# Shaping a nanobody against a Lactobacillaceae transcription regulator

The target is a transcription regulator from Lactobacillaceae.

Target sequence: MQIDHVSGQPYYAQLVEGVKQDVEHGILQVDDQLPSVREMARQHLLNPNTVSKAYKQLEAQQVIRTVPGKGTYVNAFNPTSVRTELQKRLQQIVSQAQQAGISFNEMRGWLDQMEGTTL

Starting nanobody, numbered sequentially along the chain: EVQLVESGGGVVQPGGSLRLSCAASGFTISNYDMYWYRQAAGIERELIASIEPDGSTAYVDSVKGRFTISRDNSENTMYLQMNSLRAEDTGLYYCAALEVPDDPYDMDVTLYWGQGTLVTVSS

Computed backbone of the complex, before any changes:
């Protein structure tokens, strides 16, 4: 994985995406150990806060896990995590709509309209 | 109270040299990774050099061979020797410190920051 220090893309986003790509392409395999935050920051000349943020995001997305005192490891690539992430985003939209006084019946109508136009 | 105080900034001509100091108080630097960052106008802070407790150093390509980071644990002070200065080296220079955690895989990190010292390279 390489970090582009001259692009406009944030370093933490590059790190998150780079790890995901390496896992998806089989370069990083399940149970492979990642460098520590300090080691990763040194290898890529990154702010340790940036690496910490990226690792926490990867762990929240269940791409990696940390075993205290032992290491940070790659999880199996899991398509179910995509479904869960989309359900969470949808829940946020529903919550915002309810705060604006929009009923579930209206939201169902939105989905019905989308189905009619995407076919 | 934890403090990092940078000093040694100033105005210098291209090709000149400056030595920056970062004096620590409220903790001892012996178990800390120490860093120099540079911030040019309108740009986010960028790591330029680091030094670990064991003396291991790292530099970005733009400063390799021109800048030298060092530490003096007895003076509780870190240094940046800047030689062959260029106009693009102009900016605010910050020191930072990170305590090396007992568990190296702890993802939580806390950096302590100085207030910065200004370096201006102009004719």
């Amino acid at each position: 994985m390489q970090i582009d220090h001259v692009s406009g893309q944030p370093y933490y986003a590059q790190l998150v995406e780079g790890v995901k790509q390496d896992v998806e392409h089989g370069i990083l395999q399940v149970d492979d150990q990642l460098p520590s935050v300090r080691e990763m920051a040194r290898q890529h000349l990154l702010n340790p806060n940036t690496v910490s943020k990226a690792y926490k995001q990867l762990e929240a997305q269940q791409v990696i896990r940390t075993v205290p005192g032992k290491g940070t490891y790659v999880n199996a690539f899991n398509p179910t995590s995509v479904r869960t992430e989309l359900q969470k985003r949808l829940q946020q939209i529903v919550s915002q709509a309810q705060q604006a006084g929009i009923s579930f019946n209206e939201m169902r109508g939105w989905l019905d309209q989308m189905e009619g136009t995407t076919l | 109270e934890v403090q990092l105080v940078e000093s040694g900034g100033g105005v210098v001509q291209p090709g000149g040299s400056l030595r920056l100091s970062c004096a620590a108080s409220g903790f001892t630097i012996s178990n800390y990774d120490m860093y120099w960052y540079r911030q040019a106008a309108g740009i986010e802070r960028e790591l330029i050099a680091s030094i670990e407790p064991d003396g291991s150093t790292a530099y970005v390509d733009s400063v390799k061979g021109r800048f030298t980071i060092s530490r003096d644990n007895s003076e509780n002070t870190m240094y940046l020797q800047m030689n062959s200065l260029r106009a693009e080296d102009t900016g605010l220079y910050y020191c930072a410190a990170l305590e090396v955690p007992d568990d190296p895989y702890d993802m939580d990190v806390t950096l302590y920051w100085g207030q910065g010292t200004l370096v201006t390279v102009s004719s």

Every structure and every shift in binding here comes from computation, not measurement.

## CDR2, CDR3 and the target's helices

What do P53→V + M107→L, in the nanobody's CDR2 and CDR3 loops, do?

Prediction: The design comes out ahead of the start and becomes the current lead. L107 keeps methionine's backbone hydrogen bond to target S52 and rests against Y55 and K56, but no longer reaches V37 or E59. Binder position 53 only grazes target R38 either way, and binder E52 loses its salt bridge to that arginine. These contacts don't explain the gain.

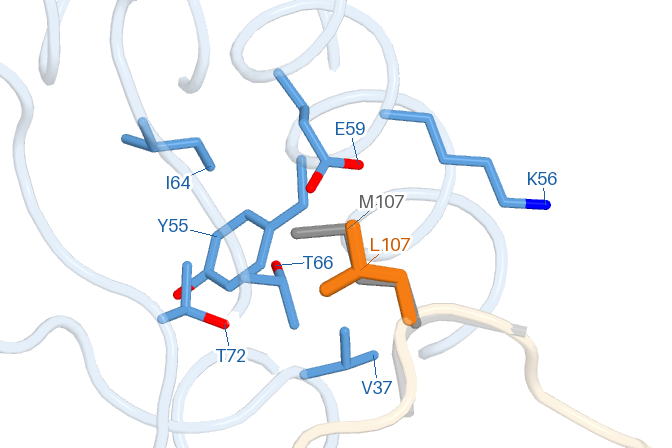
M107→L, with the old side chain gray, the new one orange, and target residues including V37, Y55, K56 and E59 blue. Dashes in these pictures mark polar contacts in a single prediction; a bond that most other predictions lack is treated as absent in the text.

How does E52→F + L98→M fare in the same loops?

Prediction: It comes out ahead, and both replacements carry forward. F52 lies against target R42 without glutamate's salt bridge, while binder D54 now pairs with that charge and binder S56 adds a hydrogen bond. An aromatic face with polar neighbours may suit arginine's flat, charged tip. M98 touches target R38 and P48 as leucine did, and its share is unknown.

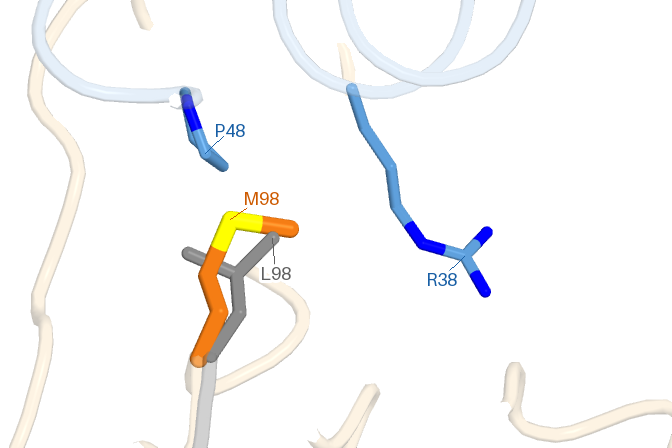
L98→M beside target R38 and P48.

What about D33→V in CDR1 + L107→I?

Prediction: This falls far behind the current lead. The model cannot place the nanobody reliably, so the new contacts are unknown. Valine cannot form D33's salt bridge to target R38, a plausible cost, though isoleucine's branching near the backbone could also matter.

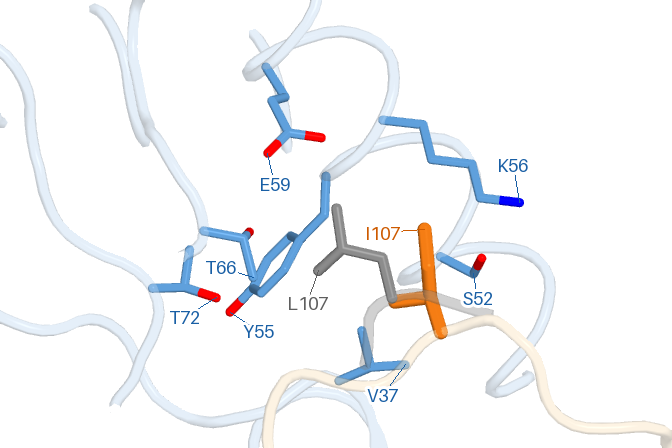
L107→I laid onto the earlier design's pose, near target S52, Y55 and K56.

What happens with positive charges in CDR3, D103→K + L107→R?

Prediction: The pair lands far behind. R107 forms a salt bridge with target E59 and touches T66, but leaves Y55 and K56. K103 loses aspartate's hydrogen bond to the target's G69 backbone and finds no stable partner. The new charge pair apparently cannot make up for what is lost.

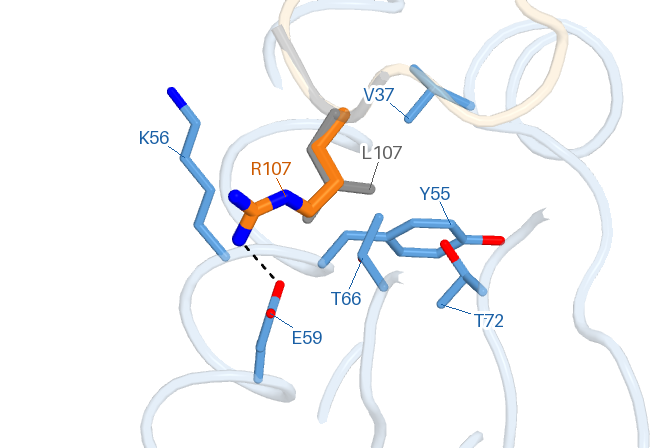
L107→R among target Y55, K56, E59 and T66.

Where do the larger side chains of L107→W + V109→L leave the design?

Prediction: Far behind the current lead. W107 keeps leucine's contacts and spreads over target V37, E59, I64, T66 and T72. L109 meets target V37 but gives up valine's contacts with P48, N49 and S52. Covering more surface may matter less here than fitting it closely.

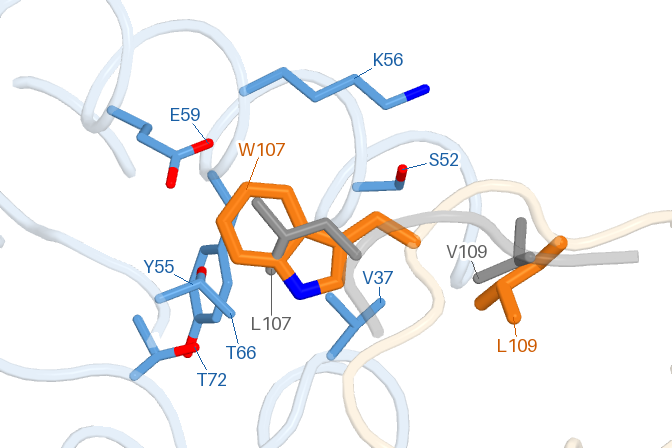
L107→W + V109→L with target V37, S52, Y55 and K56.

## Around target R38, P48 and N49

How does M98→W + V100→G, early in CDR3, compare?

Prediction: It comes out behind. W98 adds target V37 to methionine's contacts with R38 and P48. Valine's packing against target R38 gives way to backbone hydrogen bonds from binder G100 and E99, and binder Y105 loses its hydrogen bond to target Q33. Tryptophan's bulk or glycine's flexibility may unsettle the loop.

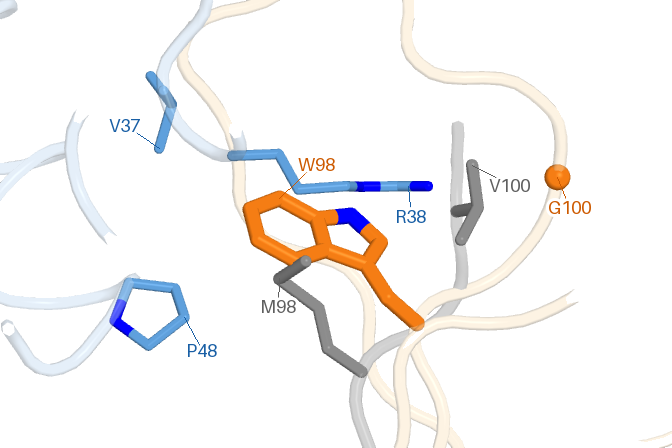
M98→W + V100→G next to target V37, R38 and P48.

And the conservative pair M98→L + D103→E?

Prediction: The current lead stays ahead. L98 still touches target R38 and P48, and the longer E103 still bonds to the target's G69 backbone. Binder V109 even gains contact with target V37, so the contacts offer no clear reason.

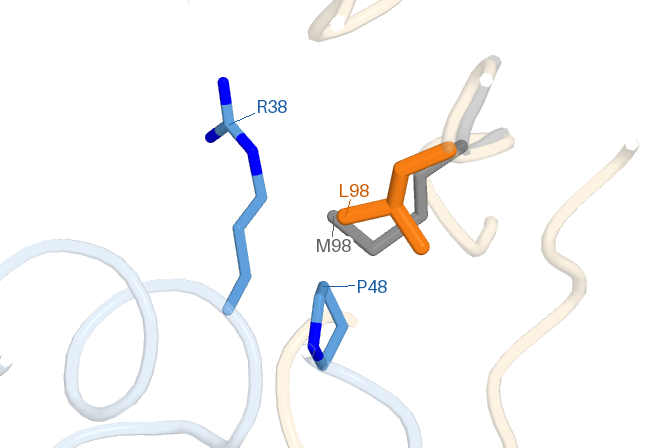
M98→L alongside target R38 and P48.

What comes of Y32→F + Y35→S + D106→S + L111→Q, across CDR1 and CDR3?

Prediction: This set moves ahead and becomes the current lead. Where leucine simply leaned on target N49, Q111 hydrogen-bonds to both N47 and N49, as an amide readily can with asparagines. S35 gives up tyrosine's contact with target P48, binder position 32 still has no stable partner, and 106 still just brushes target V37. The new bonds are a plausible cause, but the four replacements share the result.

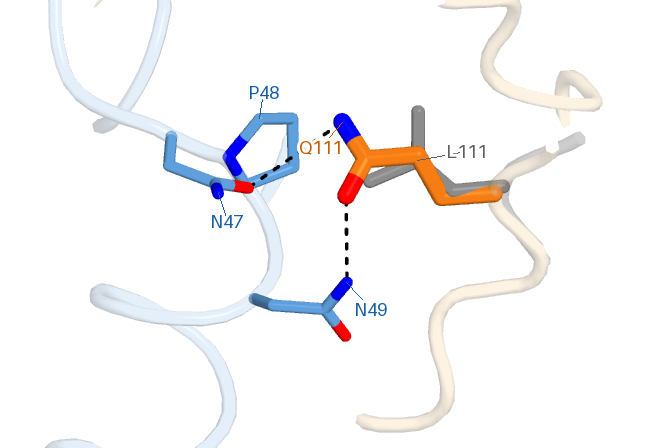
L111→Q beside target N47, P48 and N49.

## Target R42 and the Y55 patch

What follows from F52→E + S106→D + L107→I + Q111→L?

Prediction: The design slips behind. E52 forms a salt bridge with target R42, but binder D54 and S56 lose their bonds to it. L111 trades the hydrogen bonds to target N47 and N49 for simple contact with N49. I107 adds target V37 and E59, while D106 changes little. The lost polar bonds may outweigh the additions.

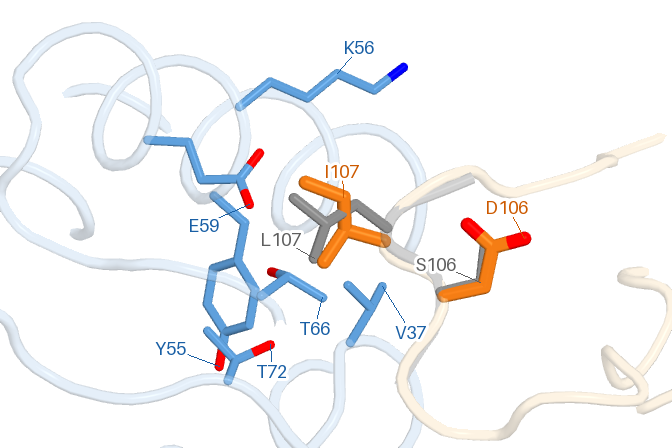
L107→I + S106→D near target V37, Y55, K56 and E59.

How do two CDR3 aromatics, L107→W + V109→F, perform?

Prediction: They come out behind. W107 extends to target V37 and E59, while F109 keeps target P48 but swaps N49 and S52 for V37 and R38. Binder D103 loses its bond to target G69, and binder D108 its salt bridge to target K56, suggesting that the rings displace the loop.

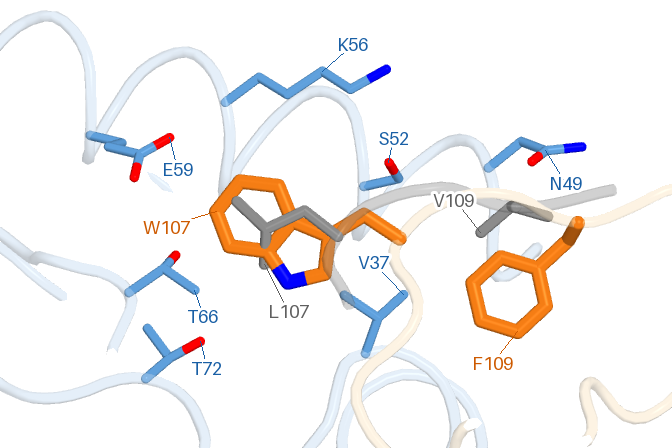
L107→W + V109→F with target V37, N49, S52 and K56.

What does F52→W + D54→Y do in CDR2?

Prediction: It finishes about level, and the current lead is kept. W52 stays against target R42 and also reaches L45, whereas Y54 loses aspartate's salt bridge to that arginine and makes no lasting contact. The gain and loss may cancel.

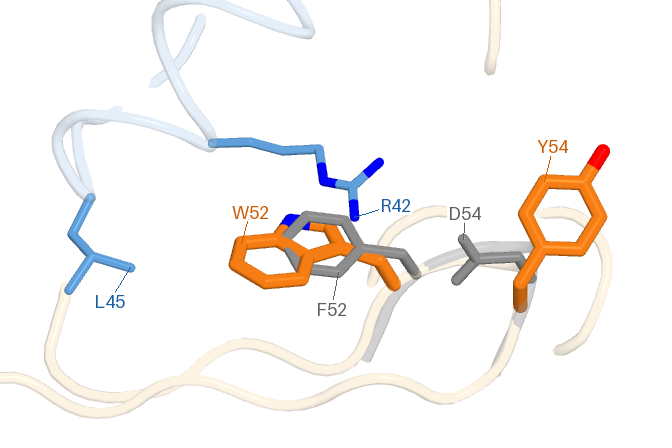
F52→W + D54→Y beside target R42 and L45.

Where does D33→I + F52→E + V53→P + L107→F land?

Prediction: It trails by a wide margin. I33 touches target R38 without pairing with its charge. E52 takes over that salt bridge but leaves target R42, which also loses binder D54 and S56. P53 only skims target R38, and F107 adds target V37, E59, T66 and T72. Disruption around the two arginines may be the main cost.

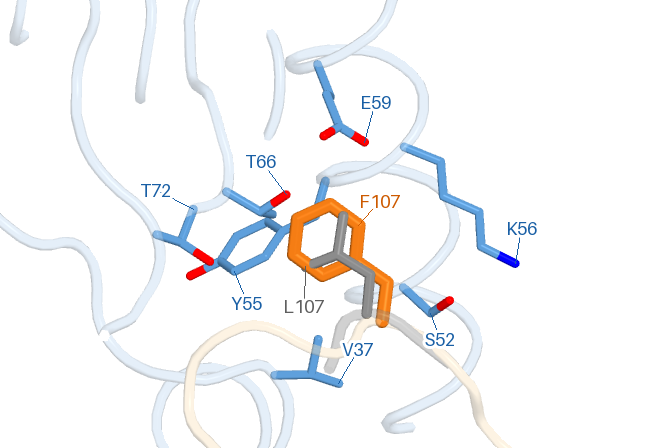
L107→F among target V37, Y55, K56, E59, T66 and T72.

## The target's G69 loop

What about smaller, polar residues in CDR3, Y105→S + L107→T?

Prediction: These come out behind. Tyrosine hydrogen-bonds to target Q33 and lies against S36, K70 and G71, whereas serine keeps only G71 and bonds to the target's G69 backbone. T107 retains leucine's contacts and adds target V37, so the missing ring seems the likelier cause.

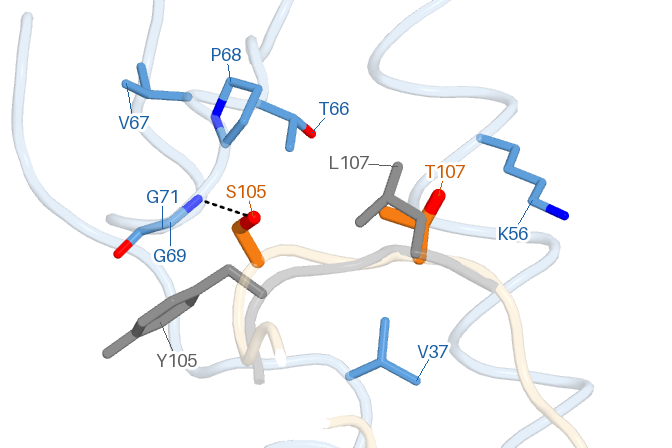
L107→T + Y105→S with target V37, K56, G69 and G71.

How does F52→E + Y105→N + L107→F + Q111→L turn out?

Prediction: Behind the current lead. N105 touches only target G71, and binder D103 loses its bond to target G69. E52 pairs with target R42 as binder D54 and S56 let go, and L111 hardly meets target N47 and N49. F107 spreads to target V37, E59, I64 and T72, and binder E46 bonds to target Y11, apparently without compensating.

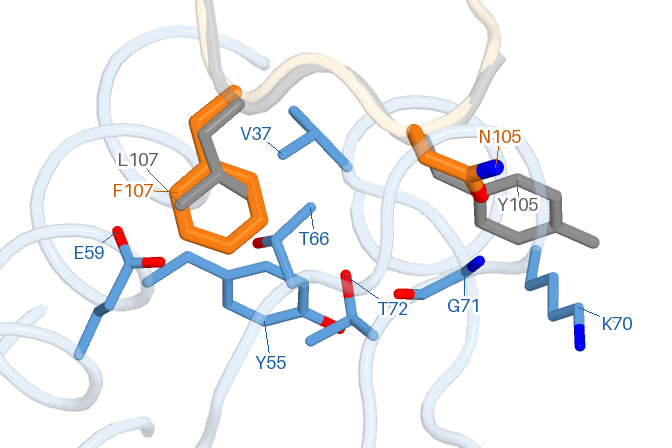
L107→F + Y105→N near target V37, Y55, E59 and G71.

What is the effect of F52→Y + Y105→R?

Prediction: The design falls behind. Y52 rests on target R42 as phenylalanine does. R105 keeps target K70 and G71 and adds P68, but loses Q33 and S36. A flexible, charged chain may fit this spot less well than tyrosine's ring and hydroxyl.

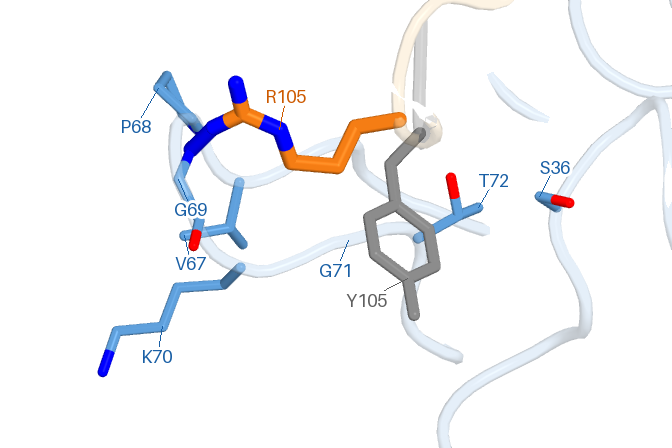
Y105→R beside target S36, P68, K70 and G71.

## The whole interface

The best design carries Y32→F + Y35→S + E52→F + P53→V + L98→M + D106→S + M107→L + L111→Q, and comes out far ahead of the start in the prediction, with a confidently modelled interface.

Its sequence: EVQLVESGGGVVQPGGSLRLSCAASGFTISNFDMSWYRQAAGIERELIASIFVDGSTAYVDSVKGRFTISRDNSENTMYLQMNSLRAEDTGLYYCAAMEVPDDPYSLDVTQYWGQGTLVTVSS

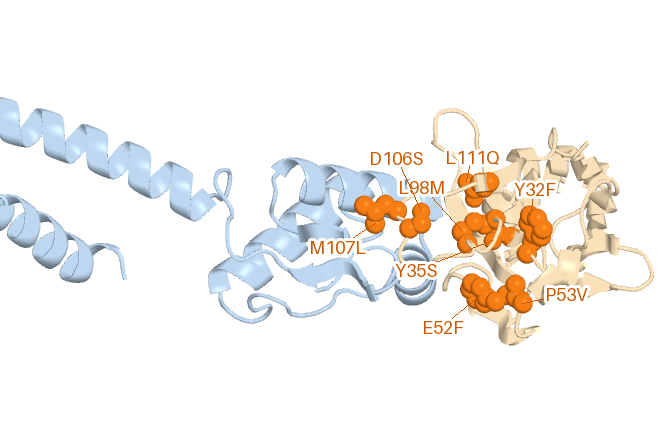
The final complex, with the target pale blue, the binder pale orange, and side chains that differ from the start as orange spheres.

What does this target want from a binder? Replacements always come in groups here, so preferences at single positions are inferences.

Around target R38 and R42, the predictions favor acids alongside nonpolar packing. Binder D33, M98 and V100 meet the first arginine, and F52, D54 and S56 the second. Both designs that remove D33 fall far behind, and all that restore E52 lose ground. Binder framework residues Y37, L47 and V60 cover the target's L45 to N47 stretch, though alternatives to them are untested.

In CDR3, the predictions favor D103 and Y105 by the target's G69 loop, D108 opposite target K56, a compact V109, and an amide at 111 for target N47 and N49. At binder position 107 they favor leucine against target Y55 and K56: designs that exchange it for isoleucine, threonine, arginine, phenylalanine or tryptophan all trail, often despite touching more of the target. They argue against stripping the acid from binder position 33, replacing the tyrosine at 105, or adding bulk at 107 and 109.